Redesigning a minibinder against an acyl-CoA N-acyltransferase

The target is an acyl-CoA N-acyltransferase from Sordariales.

Target sequence: MAWKLRPAIDADGLAIGRIGREAFLAGGFGSFLFAPRSDDEPPTDPEEEIQWRRRRAIRRMKEGIPTLVVVDDEDTVVGFAQWERPATGDVPHHPPIASEGQKADDPPKSLNLDKMQHMFKVFDEEIGKVLGPEGHKDMWYLMLLAVDPAYQGRGVGKMLLRWGMDQAAAEGKKTFLLATVEGRPLYEKQGFKVLSEFDVYGKVNYTMLLGDL

Starting binder sequence: MSRRDRIIRALSRRFGMDIADFLRHGARVPSPNARFLAFLARDFDDVDDFLEMLLDRFGLDPDADDD

Modelled complex:
Amino acid sequence: MAWKLRPAIDADGLAIGRIGREAFLAGGFGSFLFAPRSDDEPPTDPEEEIQWRRRRAIRRMKEGIPTLVVVDDEDTVVGFAQWERPATGDVPHHPPIASEGQKADDPPKSLNLDKMQHMFKVFDEEIGKVLGPEGHKDMWYLMLLAVDPAYQGRGVGKMLLRWGMDQAAAEGKKTFLLATVEGRPLYEKQGFKVLSEFDVYGKVNYTMLLGDL
Amino acid sequence: MSRRDRIIRALSRRFGMDIADFLRHGARVPSPNARFLAFLARDFDDVDDFLEMLLDRFGLDPDADDD
């Protein structure tokens, strides 16, 4: 089986949504971000999360967020990564102003926004602690890397990671990410170093950097 | 005071940040909530739709403190 790395297209959005949800469940974050709020609530609908992730991926592609997929010989998506380029020093666009004509959707009702808010706070505090108040603005940032569980351990993650590492190297930029316990070995094998270890909702996370501070 | 202004005021209190400034500058507003709100806002074309979603999901009444 020969893997091919290519830019994502809109048609990849559903596969990205499915794989993203599966990776999120495998990392254990789904158990506290998408859990029913009480025993009286019905089970969450997986399709709601998948479609929300699909729509976000398509919108990110339209906004020029680097999104890569790895496909097999039949063009079946088996993994994806989303990267954030270093800021050019410009002030970011207004966040509510997206693409003209693109319909907005509320986040899934099953998504616990209070827990998500806290998770972002913890991440931002830890990033600020290790990188300072500018954070990773001048770095290539790996926002998300996910591989279909059926295809893990076959070099897909490395291909996705190497793409952003190569962009950063070509520009003389560092690369930064937050790793789970499960993802850490991949990043270490590629030369990333742990800057710190921290906990959020009982899950250990690592800030990791490729390059010198 | 317009409804949008009352909503911005209520949200500014809830998130401990200047929401009007956030709507202009996004995640660069100095607040731990700025990146969280920018993450949610990315899917919205209309500011008022985004602001109403926040009111609903966080259970806020923009008129609660006005007489």

All structures and binding outcomes described here come from computation, and none from measurement.

The first variant combines A41V and D46L, and predicted binding is greatly reduced. In the starting binder, A41 only grazes target P96, and D46 has no stable partner. With both enlarged or made more hydrophobic, the binder cannot be placed reliably. Such sparse contacts do not explain the loss, and the starting design is kept.

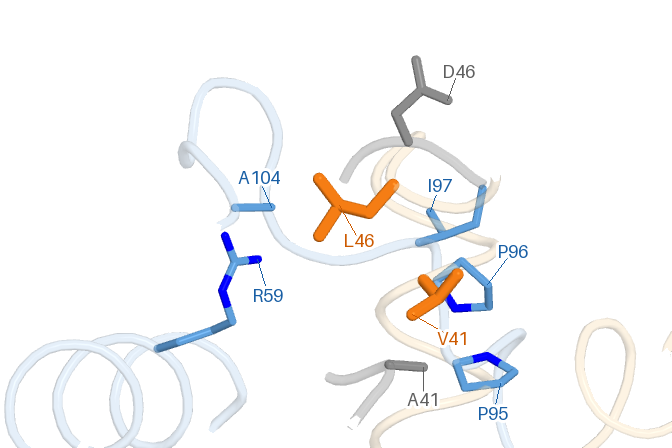
A41V and D46L are overlaid on the earlier pose near target P95, P96 and I97, with old side chains gray, new ones orange and target residues blue. In every panel, a dashed line is a polar contact in that particular model; a bond that most other predictions lack is treated as absent in the text.

Pairing F22L with F39N also falls far behind in the prediction. Binder F22, in helix 2, makes no lasting target contact, but F39, in helix 3, rests against target W52, R56, M116 and F120. A small, polar asparagine is a poor substitute for a ring on that largely nonpolar surface. This may be why no dependable binding mode emerges, although F22L could contribute. Both changes are dropped.

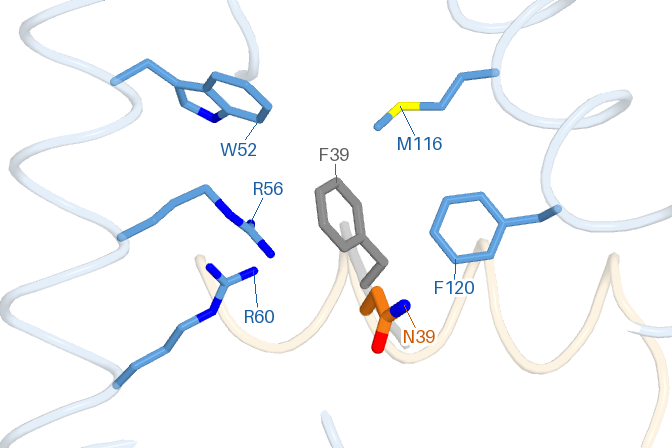
F39N is overlaid on the earlier pose beside target W52, R56, M116 and F120.

With D46S alone, predicted binding is improved. Where the aspartate in this binder loop had no steady partner, serine brushes target I97, A98 and S99. A small, uncharged side chain may sit more easily beside that target loop, though the contacts are light. This becomes the best design so far.

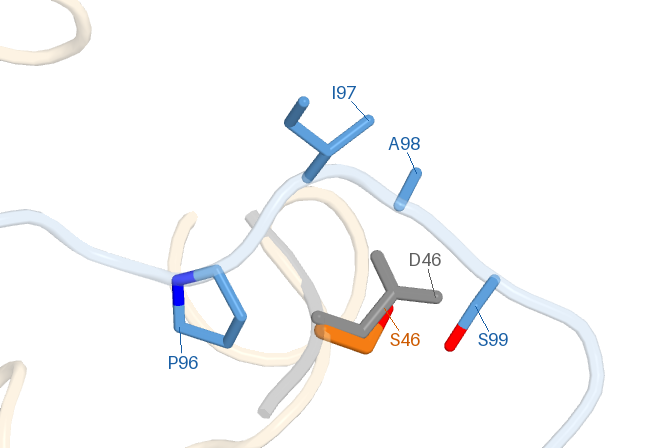
D46S is shown with target P96, I97, A98 and S99.

R24E leaves predicted binding essentially unchanged. The arginine in binder helix 2 skims target H94, and the glutamate skims P96 instead. Elsewhere, binder A38 meets target H94 and binder D49 meets target A104, with no net benefit. Tolerance of a charge reversal suggests that position 24 is peripheral. The change is not kept.

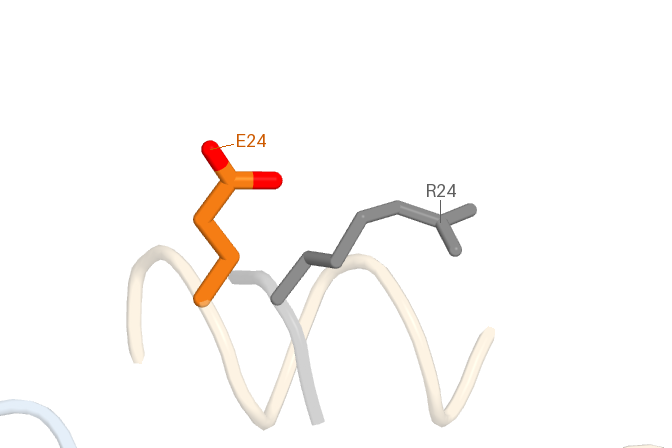
R24E is shown with no target residue near enough to be drawn.

The variant with R14Q and R24V scores far below the best design so far. Binder R14, in helix 1, forms a salt bridge with target D114 and a hydrogen bond with Q117, and glutamine lacks the charge for that bridge. The variant has no trustworthy placement and is discarded. Since position 24 accepted glutamate, R14Q is the likelier cause, but it is not tested alone.

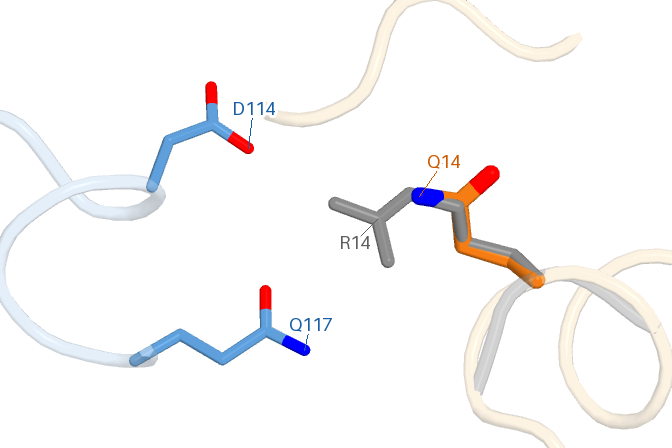
R14Q is overlaid on the earlier pose next to target D114 and Q117.

Changing F36I and M53L together sharply reduces predicted binding. Binder F36 lies across target L113, M116, Q117 and F120, while M53, in helix 4, leans on target D106 and P107. Both replacements are hydrophobic, yet the complex becomes too uncertain to read. Shape may matter, as these branched side chains have neither the flat face of phenylalanine nor the reach of methionine. Neither is carried forward.

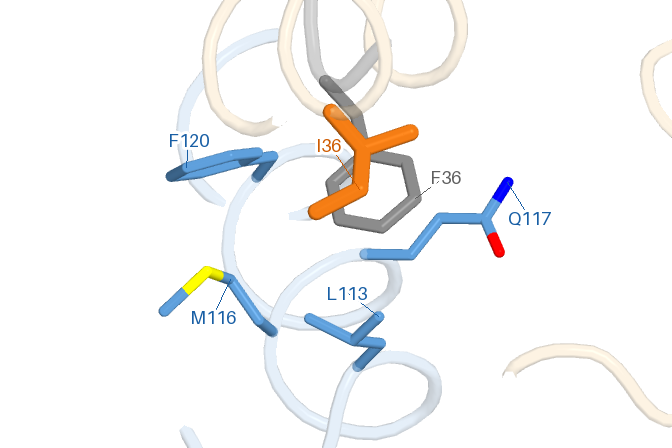
F36I is shown with target L113, M116, Q117 and F120.

R57L, on its own, comes out far behind in the prediction. Binder R57, in helix 4, hydrogen bonds to the backbone of target P107, P108, K109 and L111 and lies against K109 and L113. Leucine has no side-chain donors for the loop's carbonyl oxygens, and the model finds no convincing pose. Those bonds appear to outweigh any repulsion from nearby target R37, so the arginine stays.

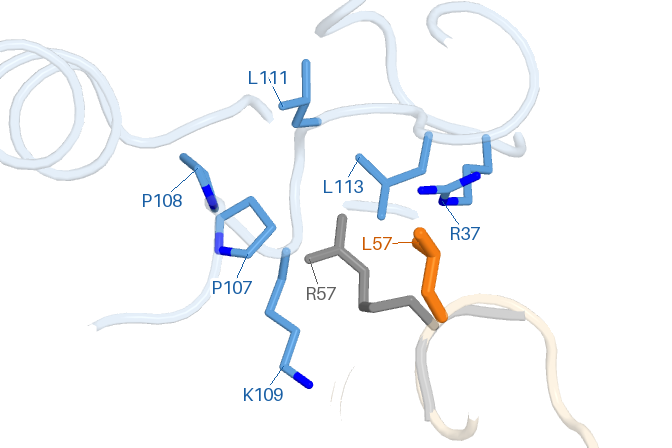
R57L is overlaid on the earlier pose among target R37, P107, P108, K109, L111 and L113.

After F44Y, predicted binding is about the same. The phenylalanine, in the loop following binder helix 3, contacts target A104, D106 and P107. Tyrosine stays against D106 and adds a hydrogen bond to it, but loses the contacts on either side. The gain and losses may cancel, and F44 is retained.

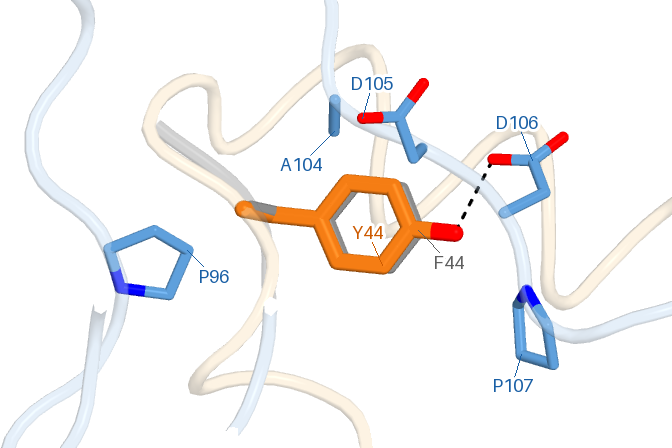
F44Y is shown beside target A104, D105, D106 and P107.

F39I scores below the best design so far. Here the phenylalanine touches target R56, M116 and F120 and makes a backbone hydrogen bond to R56, whereas isoleucine keeps only the F120 contact. Binder L40 now reaches target M116, and binder R35 switches its salt bridge from target D124 to E84. Hydrophobicity alone seems insufficient at position 39, where the ring spans more of the target. The change is rejected.

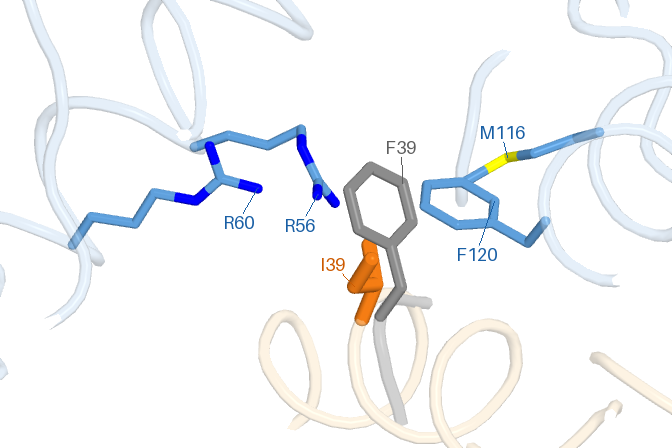
F39I is shown with target R56, R60, M116 and F120.

When N33F is combined with F36H, predicted binding drops steeply. Binder N33 hydrogen bonds to target Q117, which a phenylalanine side chain cannot do. Histidine keeps a ring at position 36 but presents a smaller, more polar one to target L113, M116 and F120. Either change could account for the lack of a well-defined complex, and both are set aside.

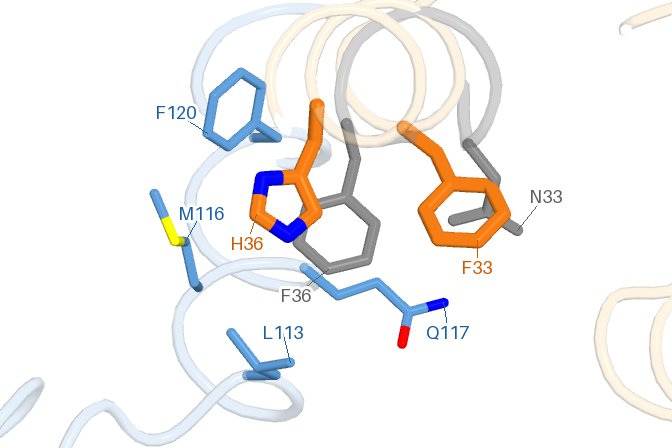
F36H and N33F are overlaid on the earlier pose by target L113, M116, Q117 and F120.

The variant carrying D5E and D45N comes out ahead in the prediction. Binder position 5 has no stable target contact before or after. In the binder loop, D45 gives up a salt bridge with target R59, and the asparagine hydrogen bonds to the backbone of target Q102. Binder F44 also gains a backbone-to-backbone hydrogen bond with target A98. An amide can donate hydrogen bonds where a carboxylate cannot, which may suit this loop, but the two changes are not separated. Both join S46 in the best design so far.

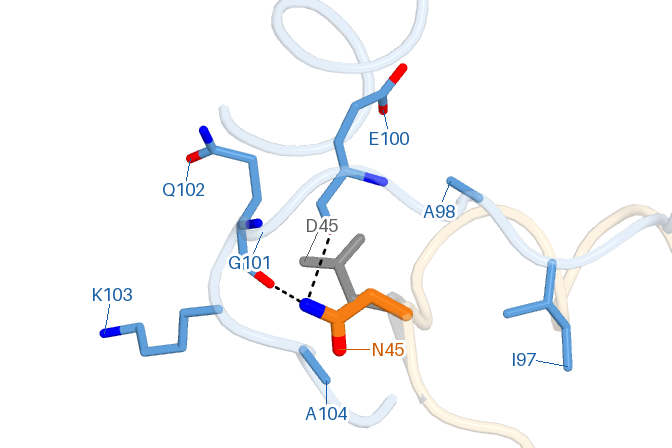
D45N is shown with the target loop that includes A98, Q102 and A104.

R24S with H25N makes no clear difference to predicted binding. Both original binder residues hydrogen bond to target H93, in the case of R24 through the backbone. Their replacements only graze target P92, H93 and H94, and the bond between binder F44 and target A98 disappears. These contacts at the edge of the site seem to add little. The changes are not adopted.

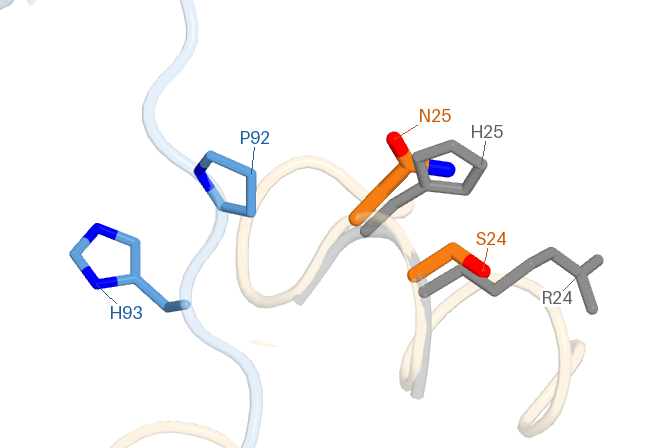
R24S and H25N are shown near target P92 and H93.

Predicted binding is likewise unchanged by R28A. This binder loop arginine has only a glancing contact with target V91, and alanine has no steady one. The bond from binder F44 to target A98 is again lost without evident cost. The long side chain appears dispensable, but removing it brings no gain, so R28 remains.

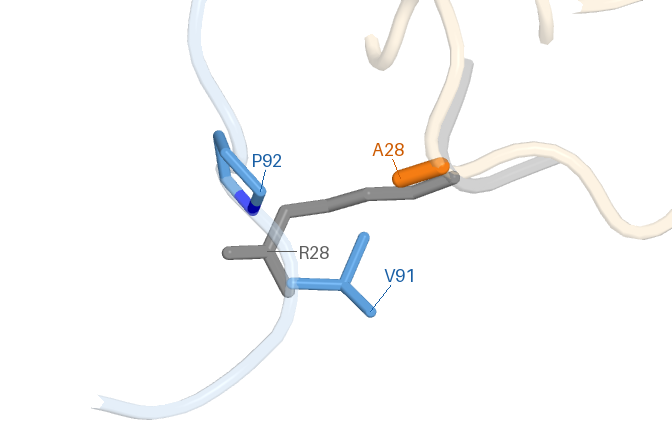
R28A is shown near target V91 and P92.

Together, R35H and V47M improve predicted binding. In binder helix 3, histidine stays against target D124, replacing the arginine's salt bridge with a hydrogen bond. In helix 4, V47 lightly touched target I97, while methionine has no lasting partner. The bond between binder F44 and target A98 is absent here too. The compact histidine may fit better beside D124, but the contacts offer no clear explanation and neither change can be credited alone. Both are carried forward.

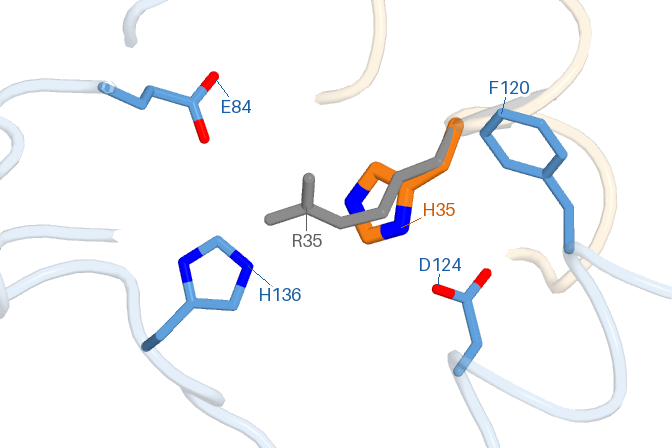
R35H is shown with target E84, F120, D124 and H136.

F44I falls behind the best design so far in the prediction. The phenylalanine rests on target D106 and P107, whereas isoleucine merely brushes A104, D105 and D106. Binder R42 picks up a contact with target P95, which does not make up the difference. Since tyrosine was tolerated, position 44 probably needs the reach and flat face of an aromatic ring. F44 is kept.

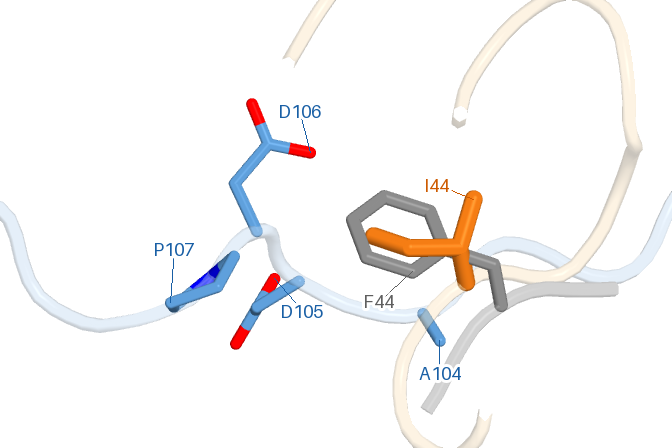
F44I is shown beside target A104, D105, D106 and P107.

The best design overall carries D5E, R35H, D45N, D46S and V47M. Its predicted binding is greatly improved over the start, and its interface is modelled with confidence.

Final binder sequence: MSRRERIIRALSRRFGMDIADFLRHGARVPSPNAHFLAFLARDFNSMDDFLEMLLDRFGLDPDADDD

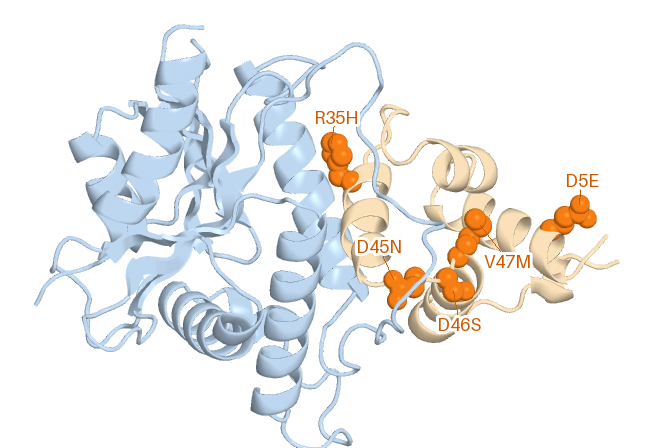
The final complex is shown with the target pale blue, the binder pale orange and the side chains that differ from the start as orange spheres.

Against this target, the predictions favor an aromatic core. Binder F36 and F39 cover the surface formed by target W52, L113, M116 and F120, with binder L40 and F58 alongside on L113. Binder position 44 favors phenylalanine or tyrosine against target D106, next to binder M53. The evidence is direct for positions 39 and 44, while F36 and M53 were only changed in pairs.

Around that core, the predictions favor arginine at binder position 57, bonding to the target backbone between P107 and L111. The modelled interface also keeps binder R14 paired with target D114, binder N33 with target Q117, binder R42 with target E63 and binder D43 with target R56, though none is tested singly. Small, neutral, polar residues appear to suit binder positions 45 and 46, and histidine is accommodated at 35 beside target D124. Binder positions 24, 25 and 28 accept some substitutions without predicted gain. The changes to avoid are branched aliphatic side chains in place of the interface rings and removal of the hydrogen bond donors at 57, with caution also due for polar replacements in the core and bulkier hydrophobic residues at 41 and 46 together.